# A nanobody against a Streptomycetaceae adenylate cyclase

The surface this nanobody covers on its target, an adenylate cyclase from Streptomycetaceae, consists of a short helix bearing a tryptophan and two glutamates, the long acidic loop that follows it, and a few neighbouring residues from earlier in the chain.

Target sequence: MSNEIERKFLAPVTGPFSEIPATPVQQGYLARGENEEARVRRQGDEYTLAVKKGRGIKRQEFEIAIGAQEFAVLWPATEGARVSKSRRALPLHDGAIAYVDVFEGHLAPLATVEVEFGSEEEAWAFEPPEWFGPEVTGDDRYANANLSSSGAPPAPSPTGQR

Starting nanobody: QVQLQESGGGLVQAGGSLRLSCAASGNVESINMMGWYRQAPGKEREFVAGINRFGTFYADSVKGRFTISRDNAKNTVYLQMNSLKPEDTAVYYCAARIRGPHPRYWGQGTQVTVSS

All structures here are computed, and each reported effect rests on a model's rating of the predicted interface, not on a measurement. Residues are numbered sequentially along each chain, without an antibody numbering scheme.

At the start, the binder's Met33, Phe47 and Phe57 pack against the target's Trp124, while its Tyr37 and Arg97 hydrogen-bond to that residue. Each round applies one or more substitutions to the reference, meaning the best design so far.

## The helix face and the CDR3 edge

Round 1 introduces Phe57Val/Gly100Phe, and the variant is predicted to underperform the reference. In the binder's CDR2, Phe57 lies across the target's Ile57, Glu120, Ala123 and Trp124, whereas Gly100 in CDR3 has no consistent contact. The variant cannot be placed reliably on the target. Valine may be too short to span that patch, but the new bulk in CDR3 could also be responsible.

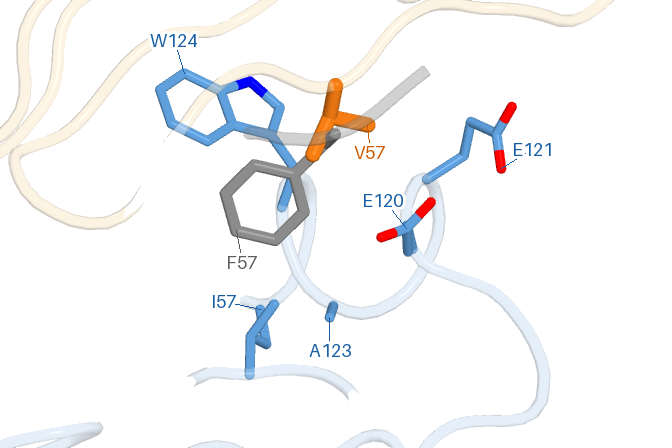
Phe57Val beside target Ile57, Glu120, Ala123 and Trp124, with the old side chain gray, the new one orange and target residues blue. Each close-up shows one of several predicted models, with close polar atoms joined by dashes; a bond that most other predictions lack is treated as absent in the text.

With Pro101His in place in round 2, the model expects the target to be engaged less well than by the reference. The binder's Pro101 only grazes the target's Glu130, and the histidine variant has no dependable pose. So light a contact explains little, though proline restricts the backbone and may help shape CDR3.

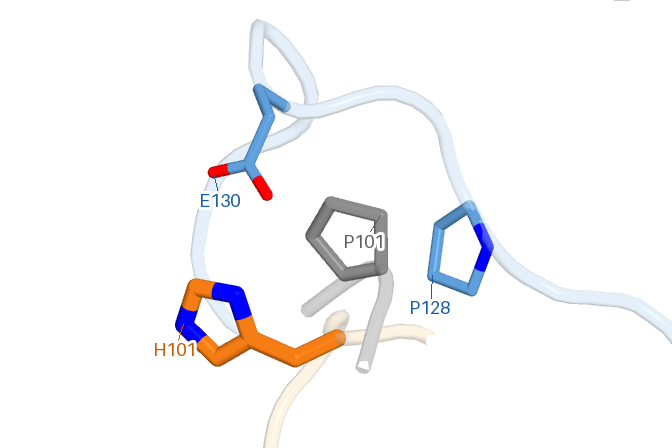
Pro101His near target Pro128 and Glu130.

In round 3, predicted binding deteriorates after Tyr58Ile. The binder's Tyr58, in CDR2, hydrogen-bonds through its backbone to the target's Glu120. Isoleucine has the same backbone groups, yet the model settles on no clear complex. Its branched side chain may suit the local structure less well than a flat ring, but the contacts do not establish a cause.

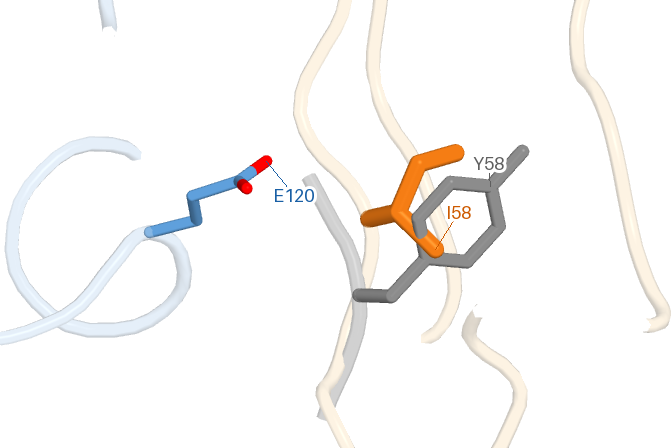
Tyr58Ile beside target Glu120.

Round 4 brings Gly50Ser/Asn52Gly, both in CDR2, and modelled binding moves downward. In the reference, Gly50 lightly touches the target's Trp124 and Asn52 its Glu135. The variant's position is uncertain. Serine could crowd the tryptophan, or the new glycine could loosen the loop, and this pair cannot separate the two.

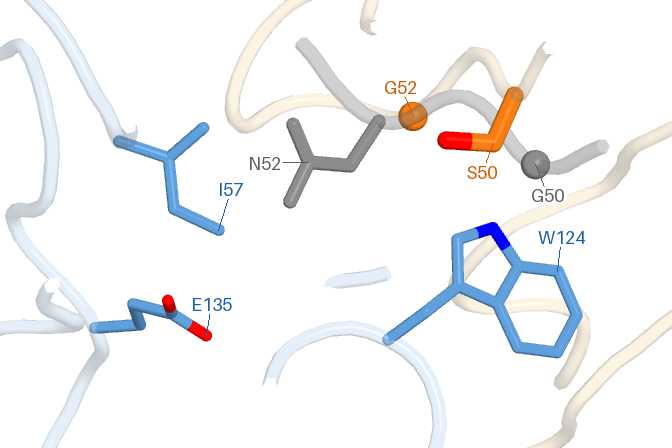
Gly50Ser/Asn52Gly with target Ile57, Trp124 and Glu135.

## CDR1 and the CDR2 turn

The round 5 variant, Met33Gln, has a higher predicted affinity than the reference. This CDR1 position packs on the target's Trp124 both before and after, so the contacts do not reveal the source of the gain. Glutamine has about the reach of methionine but ends in an amide, which may suit a site near polar target groups. Gln33 is carried forward in the new reference.

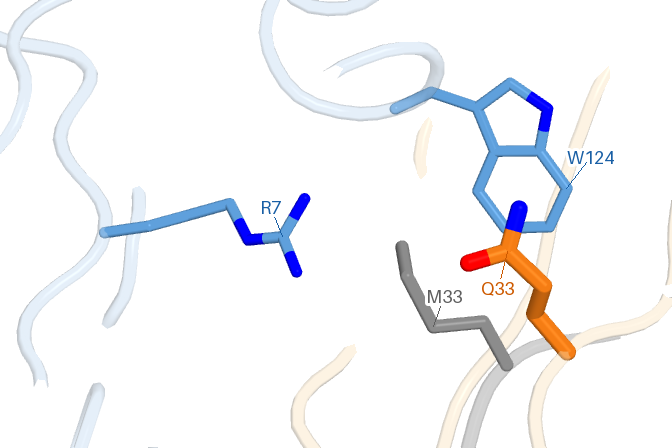
Met33Gln with target Arg7 and Trp124.

Round 6 tests Phe54Leu, and the computed verdict is a large loss. The binder's Phe54 rests on Glu135 and Thr137 in the target's long loop, and with leucine there is no convincing placement. Since leucine is also hydrophobic, the broad, flat shape of the ring is probably what suits this stretch.

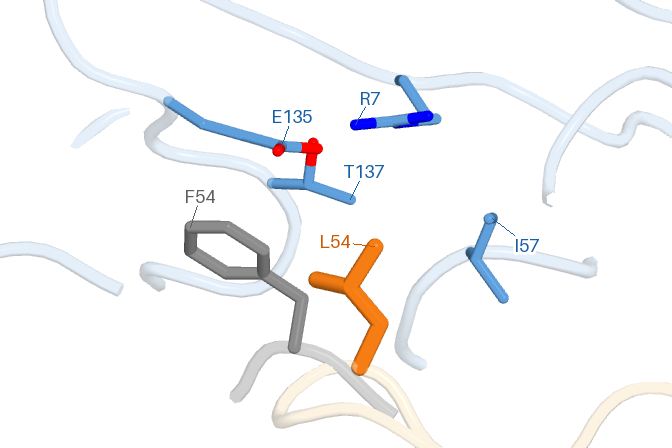
Phe54Leu with target Arg7, Ile57, Glu135 and Thr137.

Round 7 combines Phe54Leu/Gly55Ala, a pair that underperforms the reference in the prediction. The ring that covers the target's Glu135 and Thr137 is again removed, while the binder's Gly55 has no regular contact to lose. The drop is less severe than with leucine alone, but this pose is also unreliable, so no compensating contact can be assigned to alanine.

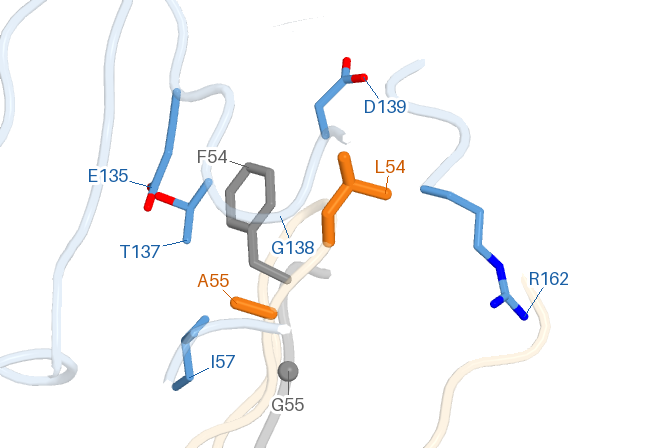
Phe54Leu/Gly55Ala with target Ile57, Glu135, Thr137, Gly138 and Asp139.

With Gln33Phe/Ile51Tyr in round 8, the target is predicted to be engaged far worse than by the reference. The binder's Gln33 packs on the target's Trp124, and its Ile51 just brushes it. The model finds no trustworthy arrangement for the variant. Adding aromatic rings at both positions may overfill the region, although either substitution could be the cause.

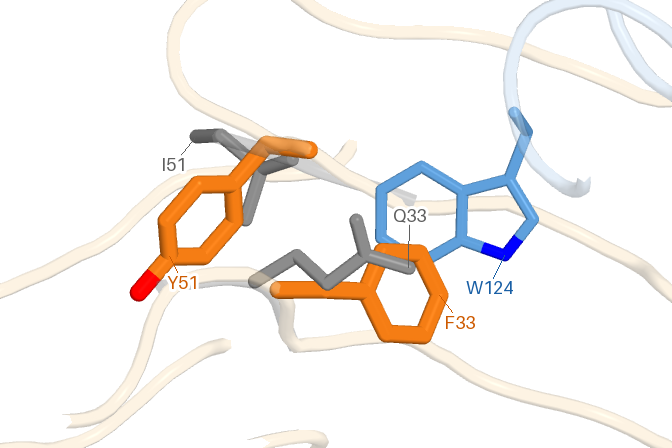
Gln33Phe/Ile51Tyr near target Trp124, with the variant laid onto the earlier design's pose.

After Gly55Ala alone, in round 9, predicted binding remains comparable. Where glycine makes no lasting contact, the binder's new methyl group packs against the target's Ile57. A small nonpolar group evidently fits here, but it brings no clear benefit in this setting, and the reference keeps Gly55.

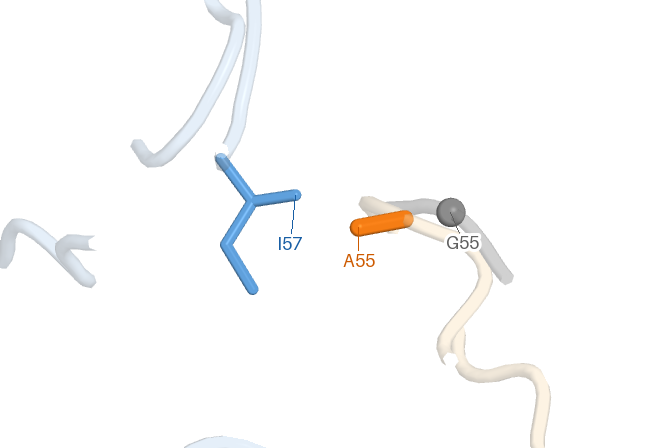
Gly55Ala beside target Ile57.

## CDR2 over the helix and the long loop

Round 10 makes Phe57Ala, and modelled binding moves sharply downward. The binder loses the ring that bridges the target's Ile57 and the helix residues Glu120, Ala123 and Trp124, and its pose becomes uncertain. With no second substitution involved, the loss belongs to this position. A methyl group presumably leaves most of the patch uncovered.

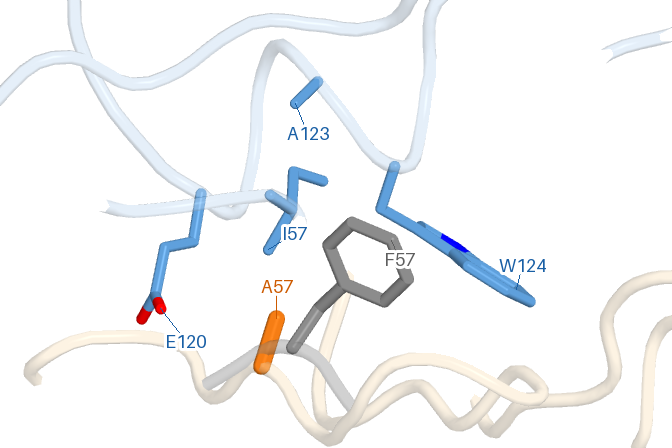
Phe57Ala with target Ile57, Glu120, Ala123 and Trp124.

The round 11 variant, Phe57Asn, has a much lower predicted affinity. The same packing is at stake, and again no reliable complex emerges. Asparagine is larger than alanine, but its polar amide is a poor partner for the target's Ile57, Ala123 and Trp124. Taken with valine and alanine, it suggests that the site needs a large nonpolar surface.

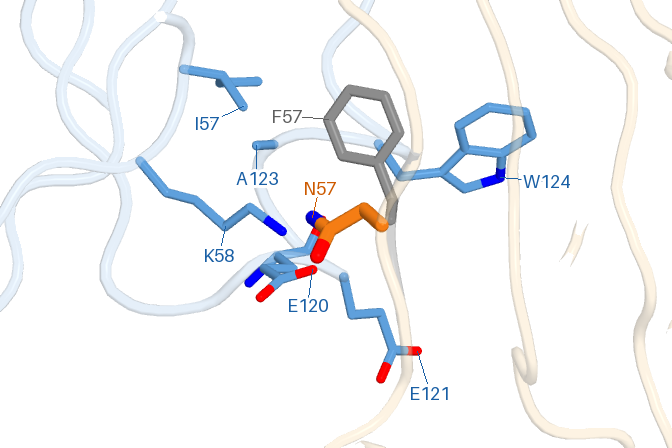
Phe57Asn near target Ile57, Glu120, Ala123 and Trp124, with the variant laid onto the earlier design's pose.

Round 12 pairs Asn52Ile/Gly55Ala, and the computed verdict is a large gain. The binder's Asn52 only skims the target's Trp124 in the reference, whereas Ile52 packs on both Trp124 and Glu135. Ala55 lightly touches the target's Ile57 and Thr137. The pose shifts as well: the binder's Arg53 gains a hydrogen bond to the backbone of Glu135, and its Phe54 leaves Glu135 and picks up Gly138 and Asp139.

Isoleucine plausibly fills the space between helix and loop with a nonpolar surface suited to the tryptophan. Because Gly55Ala alone is neutral, Ile52 is the likelier driver, but it is not tested alone and the two may cooperate. Both join the reference.

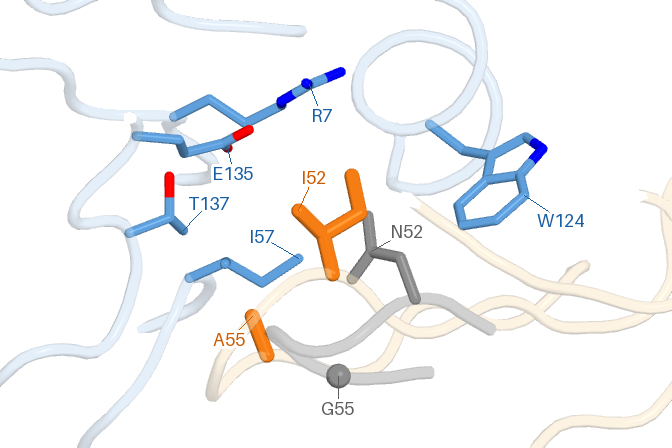
Asn52Ile/Gly55Ala with target Arg7, Ile57, Trp124, Glu135 and Thr137.

## The rim of the tryptophan site

Round 13 introduces Gln33Trp/Thr56Ile, which is predicted to underperform the reference by a wide margin. The binder's Trp33 still packs on the target's Trp124, and Ile56, like the threonine before it, makes only glancing contact with the target's Ile57 and Glu120. The binder's Ala59 even gains packing on Glu121, so the contacts do not account for the loss. As in round 8, an aromatic residue at position 33 accompanies a large drop, but neither round isolates it.

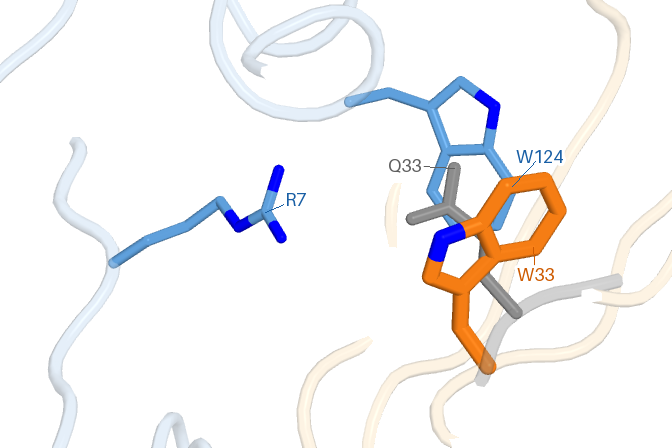
Gln33Trp with target Arg7 and Trp124.

With Gly50Ile in round 14, predicted engagement of the target is far worse than for the reference. The binder's Gly50 sits at the fringe of contact with the target's Trp124, and isoleucine leaves the model without a firm pose. A branched side chain here may intrude on space that the tryptophan needs.

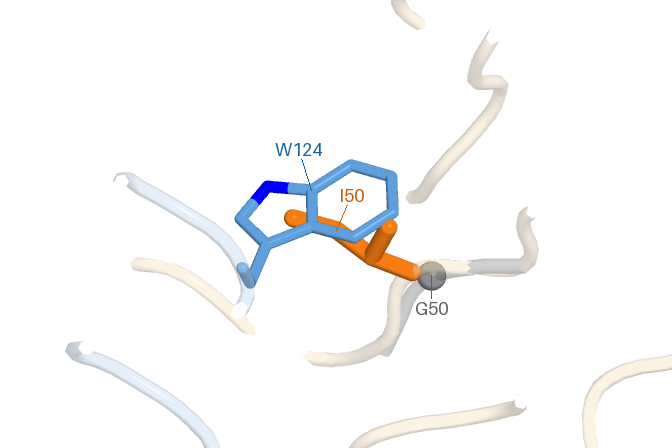
Gly50Ile near target Trp124, with the variant laid onto the earlier design's pose.

In round 15, predicted binding stays comparable after Ile51Asn. Both side chains leave this binder position in only marginal contact with the target's Trp124. Tolerance of a polar replacement suggests that the interface depends little on the isoleucine, though it says little about the nanobody's own stability. The reference retains Ile51.

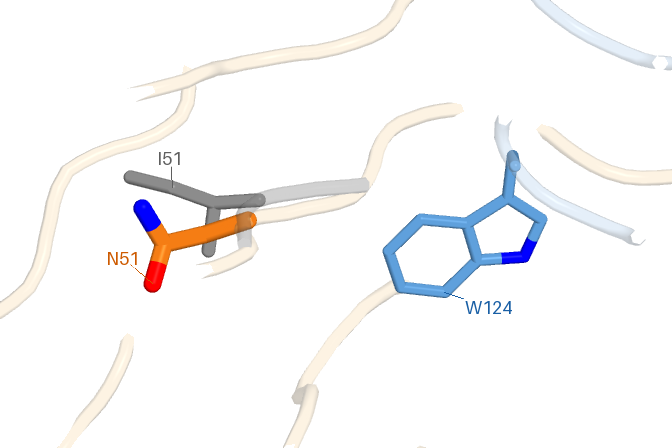
Ile51Asn near target Trp124.

Round 16 tests Gly50Ala, and binding in the model moves steeply downward. Just a methyl group is added next to the target's Trp124, yet the complex can no longer be placed with confidence. Serine, isoleucine and alanine at binder position 50 all appear in poorer variants, which suggests that glycine's value lies in the room it leaves.

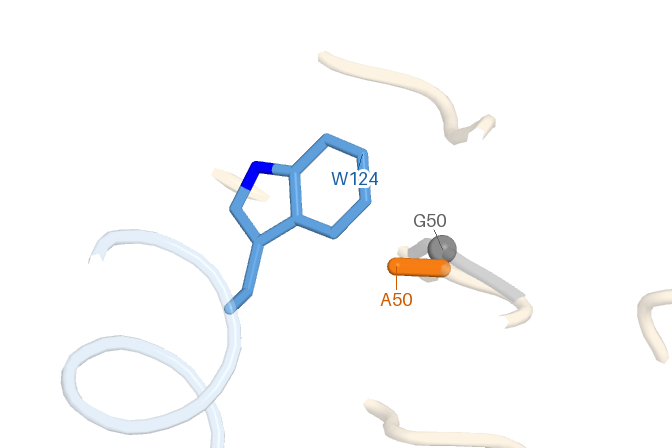
Gly50Ala beside target Trp124.

## The CDR3 base and the CDR2 flank

The round 17 variant, Pro103Gly, has a higher predicted affinity than the reference. Neither proline nor glycine at this CDR3 position keeps contact with the target, and the changes appear elsewhere. The binder's Gln33 gains a hydrogen bond to the backbone of the target's Trp124, and its Arg99 packs on Pro128. Packing on the target's Arg7 passes from the binder's Phe57 to its Ile52. A freer backbone may let CDR3 settle against the long loop and the rest of the interface adjust. Gly103 enters the reference.

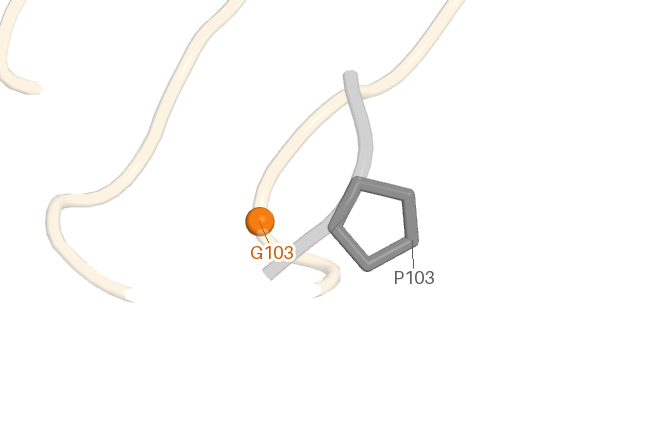
Pro103Gly, with no target residue close enough to be drawn.

Round 18 makes Tyr58His, and the computed verdict is neutral. The binder's backbone hydrogen bond to the target's Glu120 persists. Histidine is tolerated where isoleucine, in an earlier background, is not, which fits a preference for a flat ring without any need for the tyrosine hydroxyl. Tyr58 stays.

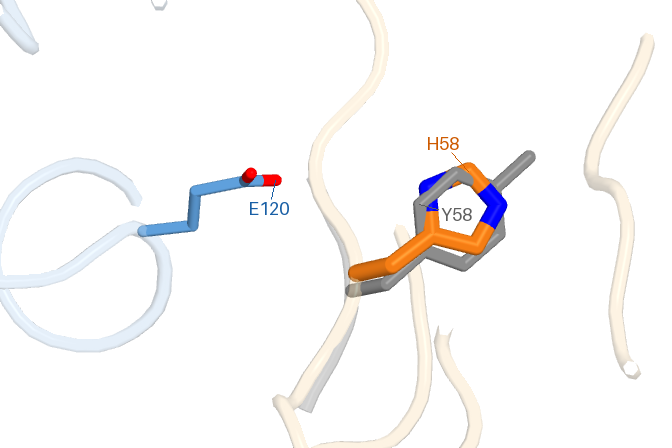
Tyr58His beside target Glu120.

## The whole interface

The best design overall is the round 17 variant, carrying Met33Gln/Asn52Ile/Gly55Ala/Pro103Gly. It is predicted to bind far better than the starting nanobody, and its interface is modelled with confidence.

Final nanobody: QVQLQESGGGLVQAGGSLRLSCAASGNVESINQMGWYRQAPGKEREFVAGIIRFATFYADSVKGRFTISRDNAKNTVYLQMNSLKPEDTAVYYCAARIRGPHGRYWGQGTQVTVSS

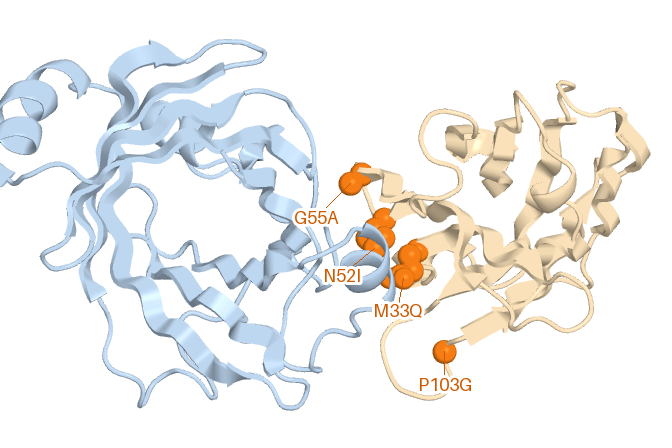
The whole final complex, with the target pale blue, the binder pale orange and the side chains that differ from the start shown as orange spheres.

The predictions favor a binder that surrounds the target's Trp124. A large aromatic residue at binder position 57 spans the helix and the target's Ile57, a branched hydrophobic residue at 52 links Trp124 to Arg7 and Glu135, and Gln33 supplies both packing and a hydrogen bond. The binder's framework also contributes, though no round varies it: Tyr37 and Phe47 meet Trp124, and Lys63 forms a salt bridge with Glu120 while lying near the like charge of the target's Lys58.

Along the target's long loop, the models favor a flat ring at binder position 54, over Gly138 and Asp139, together with hydrogen bonds to the exposed backbone. The binder's Arg53 bonds to the backbone of Glu135, and its Arg99 to that of Pro129, Phe132 and Gly133. Its Arg97 pairs with the target's Glu127, and its Asn32 hydrogen-bonds to Glu135.

Within the binder, the predictions also favor glycine at 50 and 103, proline at 101 and a ring at 58, while position 55 accepts alanine and 51 accepts asparagine. They argue against any side chain at 50, small or polar replacements for Phe57, leucine at 54 and, less certainly, bulky aromatics at 33.